# Mutating a minibinder against a Nitrospiraceae STAS domain protein

The target is a STAS domain-containing protein from Nitrospiraceae.

Target sequence: MVRLTVKATQNGTTTVEIEGRIVSEWINVVESECQGLLAQGNHVVLDFSAVNFVGEDGVRMIRRLIIKGCQIKNCPSFIQPILFT

Starting binder: DKIEELIEKFKEFLENVEEYIKEMDGSEEEAEKLFKWLEKIFEAAMKKNEDNKEFAKRLRRLKKYISKRIRKIIKEKKKK

Predicted starting complex, target first:
Amino acid sequence: MVRLTVKATQNGTTTVEIEGRIVSEWINVVESECQGLLAQGNHVVLDFSAVNFVGEDGVRMIRRLIIKGCQIKNCPSFIQPILFT
Amino acid sequence: DKIEELIEKFKEFLENVEEYIKEMDGSEEEAEKLFKWLEKIFEAAMKKNEDNKEFAKRLRRLKKYISKRIRKIIKEKKKK
């Protein structure tokens, strides 16, 4: 289960607060939402402060978003070494 | 202390892993994928902090502990 809270600013920066576990079908939910925001011309920042767990496929998805220009905020210590190596 | 903070965050993470196991498919294949993924997480953390031997030592202890816990939980899932 994952919960997304989208907070936009007038500067075109959008923060997506992610809550829960980024696994299984929820990986596509997160990716689709973020891709839609990027397509709208937003600068997307992902807030991981409430993320409990990220699976291997979830890390691969997050790397794809980073390549497309997403920024990460509050990256959990348990995946930081893997996500940014 | 920074080491204590990192260890506490890893303990919190491991509690979330235990909750995840209750939701996941209890198949041997999914369990093996989880163990391999956790191994990668621990390896990366130890490598990033390899100049801190006390951290690596404590993290190895946590890894050993959680491996036993995960096997116990998966075994209990098969009984239900």

Every structure and every change in binding described here comes from computation, not from experiment.

## Mutant 1

With K9->D and N16->S in the binder's first helix, predicted binding was stronger. K9 had only grazed the target's loop residue S77, whereas D9 packed against it and formed a hydrogen bond. A short carboxylate is a good partner for a serine hydroxyl, which may explain the gain, though neither mutation was tested alone. S16 kept the old contact with target N52. This mutant became the parent sequence.

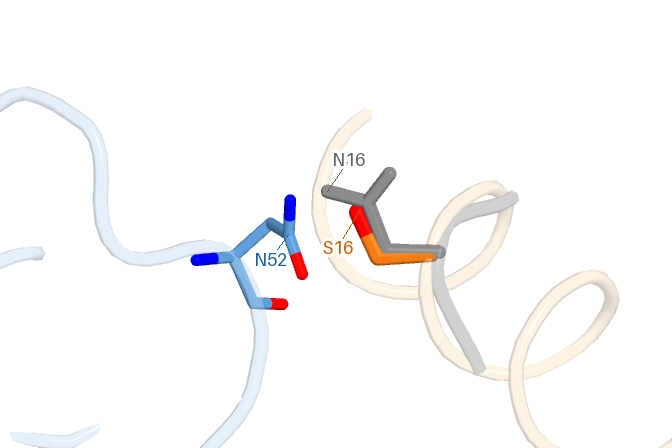
N16->S beside target N52, with the old side chain in gray, the new one in orange and the target in blue. The close-ups each come from a single predicted structure, whose polar contacts are dashed; a bond that most other predictions lack is treated as absent in the text.

## Mutant 2

S16->Q and A44->F made a much poorer predicted binder. No reliable bound arrangement emerged, so the new contacts are unknown. In the parent sequence, A44 of the second helix sat against target P81 and I82, possibly leaving too little room for a phenyl ring. Both mutations were dropped.

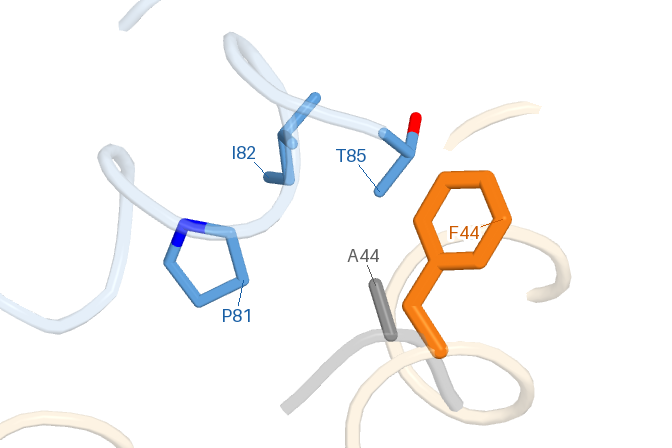
A44->F with target P81, I82 and T85.

## Mutant 3

The modelled interaction got weaker with F10->S, W37->Y, A44->Y and A45->W, and none was kept. On the binder, Y37 preserved the hydrogen bond to the backbone of target V54, and W45 added one to that of target F78. However, Y44 no longer reached target I82, D9 lost its bond to target S77, and K48 left target P81. S10 still touched target F78, though serine offers little nonpolar surface. The new contacts apparently did not make up for these losses.

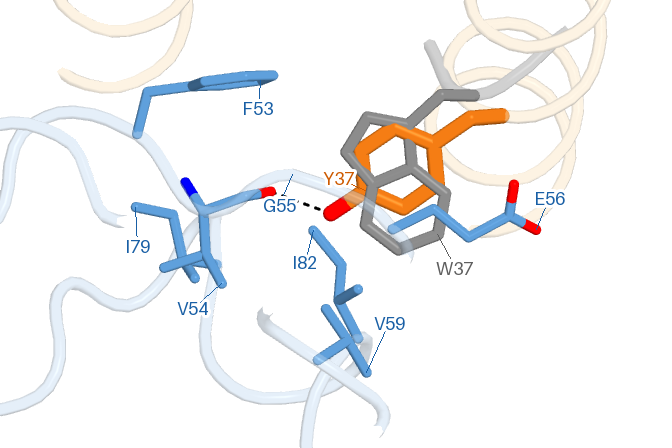
W37->Y among target F53, V54, G55, E56, V59, I79 and I82.

## Mutant 4

Together, L6->V, L34->Y, K40->L and I41->M were predicted to be very harmful. The complex could not be modelled with confidence, and the parent sequence stayed. One plausible cost is that leucine cannot replace the salt bridge from binder K40 to target E56. The bulkier Y34 may also have fitted poorly where L34 had met target F53.

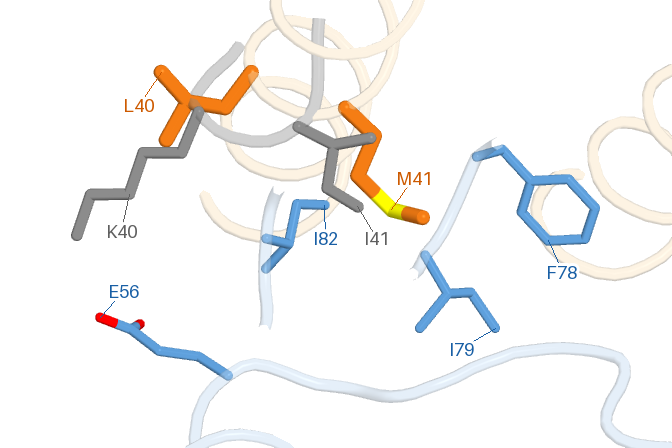
I41->M and K40->L with target E56, F78, I79 and I82.

## Mutant 5

Predicted binding was weaker after D9->S, S16->G, V17->A and E32->Q, so they were discarded. S9 still hydrogen-bonded to target S77 but no longer packed against it, and G16 only skimmed target N52. A17 remained on target F53, while position 32 had no lasting contact before or after. Binder A44 also lost target P81 and I82. Despite gains at binder F13 and I41, trimming three side chains may have loosened the fit.

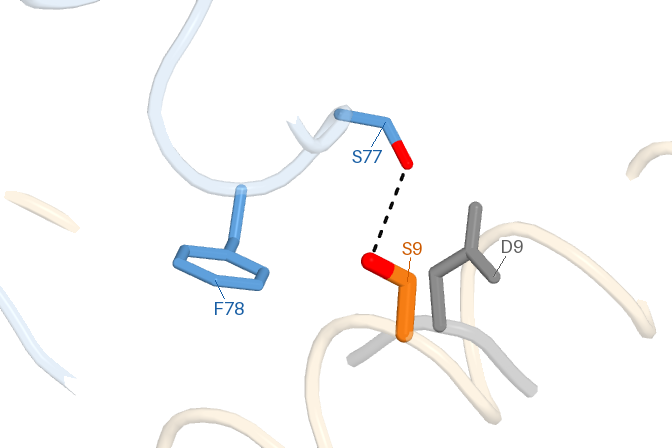
D9->S near target S77 and F78.

## Mutant 6

E23->R, L34->M, A45->L and K48->R were expected to hurt badly and were not carried forward. No trustworthy pose was found. Binder E23 had formed a salt bridge with target R21, and an arginine there would turn attraction into repulsion. That is a reasonable suspect, although the three mutations facing target F53 and P81 could also have contributed.

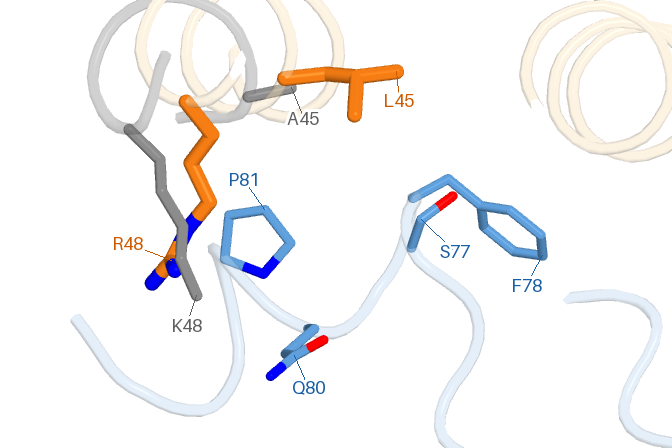
K48->R and A45->L with target S77, F78, Q80 and P81.

## Mutant 7

Combining Y20->D, W37->Y, K40->V and A44->V gave a far poorer predicted binder, with no dependable placement on the target. The binder's Y20 ring had covered target R21, V23 and F53, a surface that a small, charged aspartate could hardly match. Valine at 40 also ruled out the salt bridge to target E56. The parent sequence was unchanged.

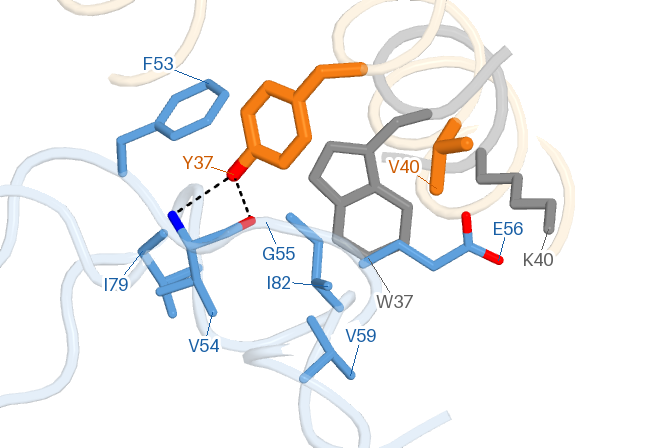
W37->Y and K40->V with target F53, V54, G55, E56, V59, I79 and I82.

## Mutant 8

For L6->F with K48->R, the modelled interaction got much weaker, and the pair was set aside. F6 packed against target S77 and F78, where leucine had scarcely reached S77, and R48 lay on target P81 as lysine had. Binder L34 lost target F53, but D9 and I41 gained contacts. These changes do not explain so large a drop.

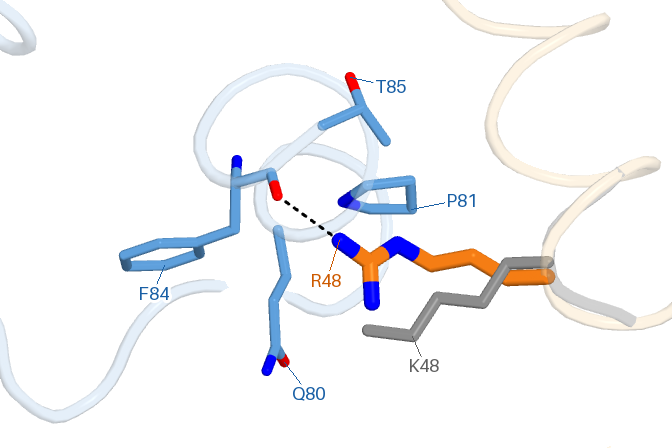
K48->R near target Q80, P81, F84 and T85.

## Mutant 9

D9->S, F35->L, I41->V and K48->V were predicted to do considerable harm, and all were dropped. S9 touched target F78 but lost the hydrogen bond to target S77. The short V48 hardly reached target P81, and V41 met target I82 while binder A44 lost it. Position 35 made no stable target contact, so any effect there was probably on the binder's own packing.

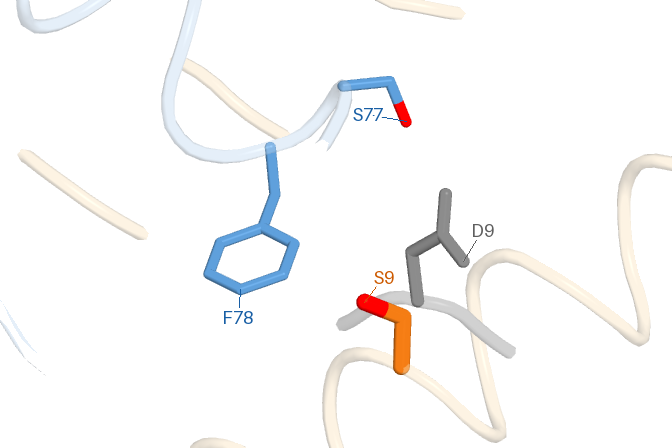
D9->S beside target S77 and F78.

## Mutant 10

L6->M and E19->D were predicted to be harmless, leaving binding about the same. M6 packed on target S77 and made a backbone hydrogen bond with it, and binder D9 gained a bond to that residue's backbone. D19, like the glutamate before it, only brushed target R21. The extra bonds brought no clear advantage, so the parent sequence stood.

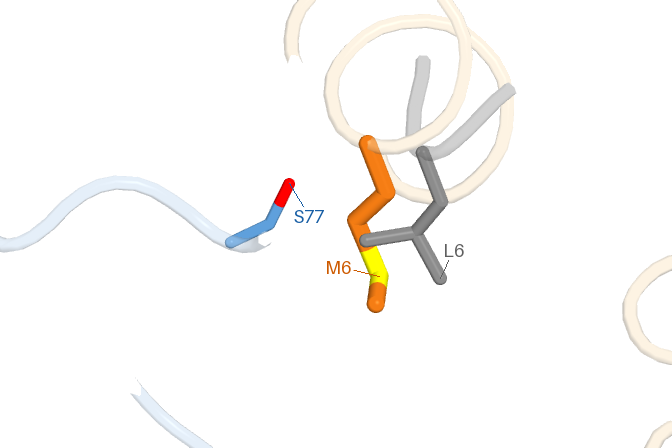
L6->M next to target S77.

## Mutant 11

Predicted binding was far weaker with F10->E, E19->S, Y20->M and W37->Q, and the mutant was rejected. Its position on the target was too uncertain to read contacts from. Three binder rings were removed at once: F10 from target F78, Y20 from the patch around target V23, and W37 from target G55, E56, V59 and I82. Losing so much nonpolar surface is a likely cause.

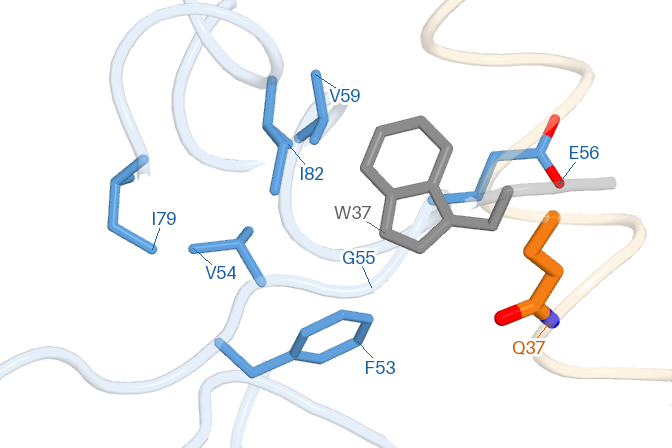
W37->Q among target F53, V54, G55, E56, V59, I79 and I82.

## Mutant 12

L6->F, F10->M, V17->G and F42->I produced a better predicted binder, which became the parent sequence. F6 reached target S77 and F78, and the flexible M10 stayed on F78. G17 largely withdrew from target F53, while position 42 remained outside the interface.

Elsewhere on the binder, F13 gained target V54 and I79, and L38 met target F53 as Y20 and L34 lost it. D9 gave up its hydrogen bond to target S77. Since F6 was also in mutant 8, the benefit seems to depend on context, perhaps on smaller neighbors letting F13 settle in.

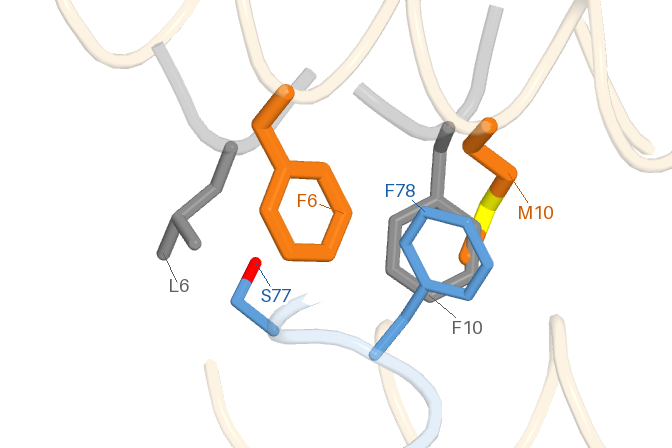
L6->F and F10->M with target S77 and F78.

## Mutant 13

The modelled interaction got stronger with E4->D, L34->V, K48->R and K72->E, and all four entered the parent sequence. V34 packed on target F53, which L34 had by then only grazed. R48 closed onto target P81 and hydrogen-bonded to the backbone of target F78, a job well suited to arginine's long reach. That bond was absent in mutant 8, so the surrounding residues probably matter. Binder Y20 also gained a hydrogen bond to target S24, while positions 4 and 72 made no regular contact.

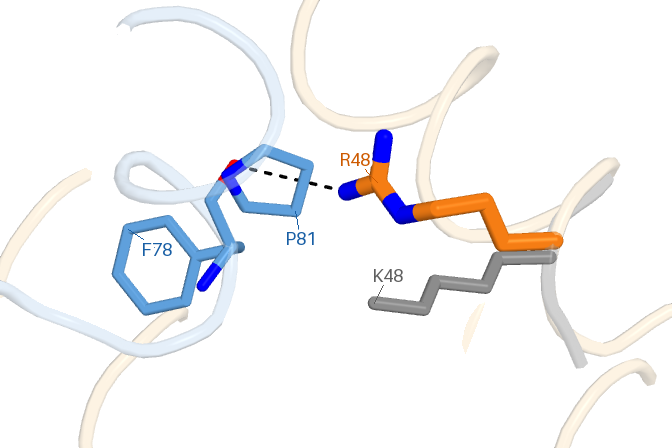
K48->R with target F78 and P81.

## Mutant 14

F6->T, S16->W, E19->Y and I41->M were expected to hurt severely, and none was retained. T6 lost target F78 and barely reached S77, while M41 traded target I79 for F78 and I82. The large W16 and Y19 added no new partners. Binder Y20 and E23 both lost hold of target R21, which suggests that this edge of the interface had been disturbed.

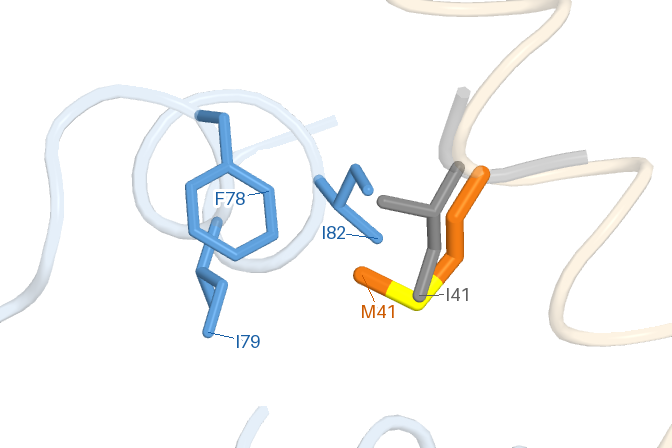
I41->M with target F78, I79 and I82.

## Mutant 15

With Y20->R and R48->Q, predicted binding was much weaker, so the parent sequence remained. R20 kept target V23 and the hydrogen bond to S24, but lost the ring's packing on target R21 and F53. It also brought a positive charge to a site beside that arginine. Q48 stayed on target P81 without bonding to the F78 backbone, and binder V34 slipped off target F53. Either mutation could account for the loss.

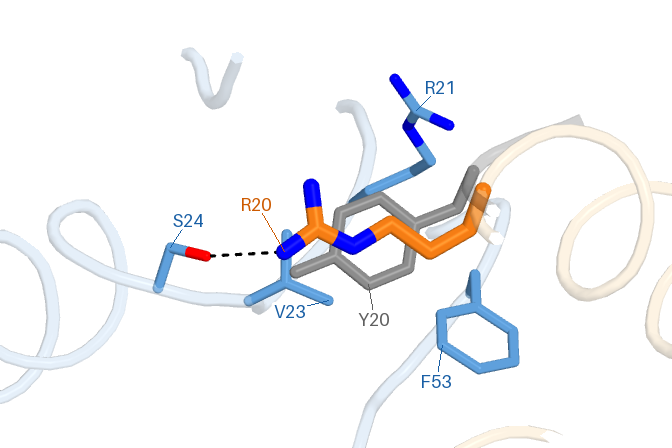
Y20->R with target R21, V23, S24 and F53.

## Mutant 16

S16->N, K53->P, I66->M and K75->E left predicted binding essentially unchanged and were not adopted. N16 kept serine's contact with target N52 and added a hydrogen bond to its backbone. The other three mutations lay in the binder's third helix, with no persistent target contact. Position 16 appears to accept either small polar residue.

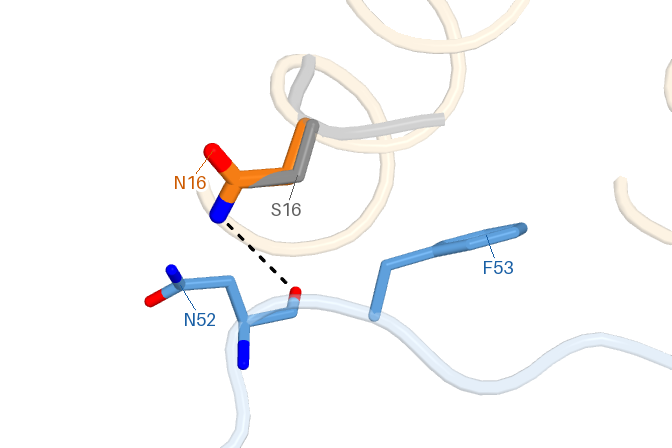
S16->N near target N52 and F53.

## Mutant 17

F6->A, F13->W, S16->G and G26->L yielded a much poorer predicted binder and were abandoned. A6 lost target S77 and F78 entirely, and G16 had only a faint contact with target N52. W13 kept all of phenylalanine's partners and added target P76, while the loop residue L26 stayed clear of the target. The losses at 6 and 16 may have dominated, so tryptophan's own effect is unknown.

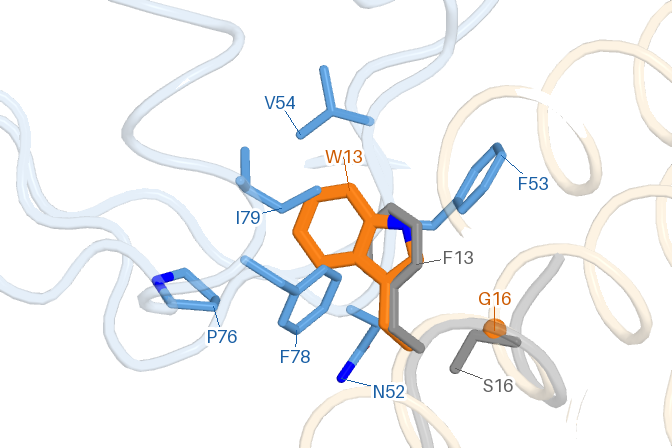
F13->W and S16->G with target N52, F53, V54, P76, F78 and I79.

## Mutant 18

F6->M, E19->R, E23->I and I41->M were predicted to be highly harmful and were not kept. I23 gave up the salt bridge to target R21, and R19 placed a like charge close to it. M6 made no lasting contact, M41 shifted from target I79 to I82, and binder M10 and R48 lost their interactions with target F78. Both ends of the interface seem to have suffered.

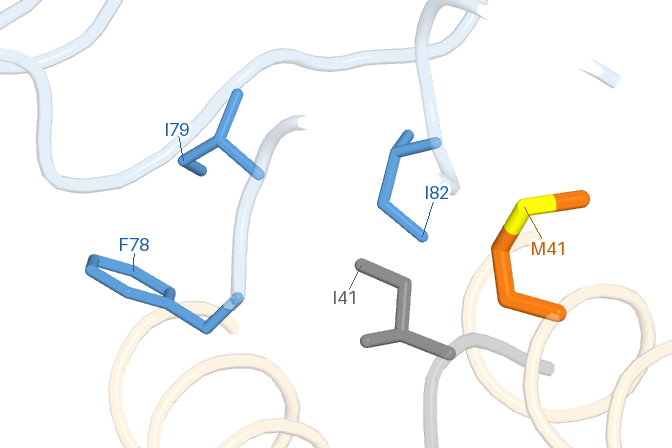
I41->M beside target F78, I79 and I82.

## The final design

The best design was mutant 13, which combined the mutations of mutants 1, 12 and 13. It was a far better predicted binder than the starting sequence, with a confidently modelled interface.

Final binder: DKIDEFIEDMKEFLESGEEYIKEMDGSEEEAEKVFKWLEKIIEAAMKRNEDNKEFAKRLRRLKKYISKRIREIIKEKKKK

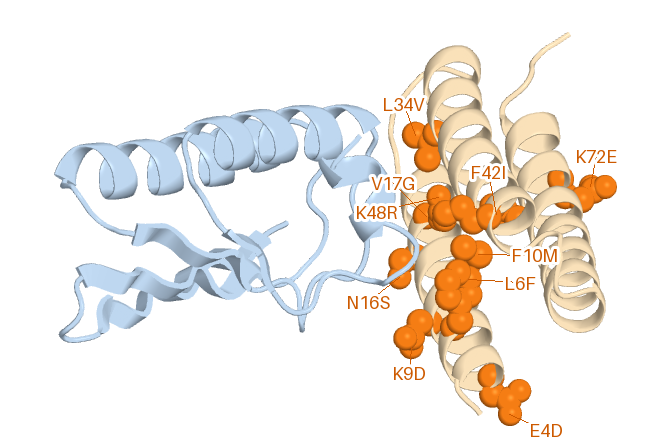
The final complex, with the target in pale blue, the binder in pale orange and side chains that differ from the start as orange spheres.

## What this target wants

The predictions favor nonpolar cover for the target's two loop phenylalanines, F53 and F78. Binder F13 spanned both, with F6 and M10 against F78, and V34 and L38 against F53. Binder I41 added a branched nonpolar contact with target I79.

They also favor aromatic residues that can hydrogen-bond. Binder Y20 covered target R21, V23 and F53 while bonding to S24, and W37 lay on target G55, E56 and V59 while bonding to the V54 backbone. Around these, the preferred residues were an acid at 23 for target R21, a lysine at 40 for target E56, and a small polar side chain at 16 for target N52. Arginine at 48 reached target P81 and the F78 backbone in the final setting.

The predictions argue against removing Y20, W37 or either salt bridge, and against adding positive charge near target R21. Mutants that enlarged binder A44, put methionine at 41 or shrank F6 also fared poorly. All of these changes came in groups, so individual blame is uncertain. Extra contacts alone did not guarantee stronger predicted binding, and F6 and R48 were favored only alongside other mutations.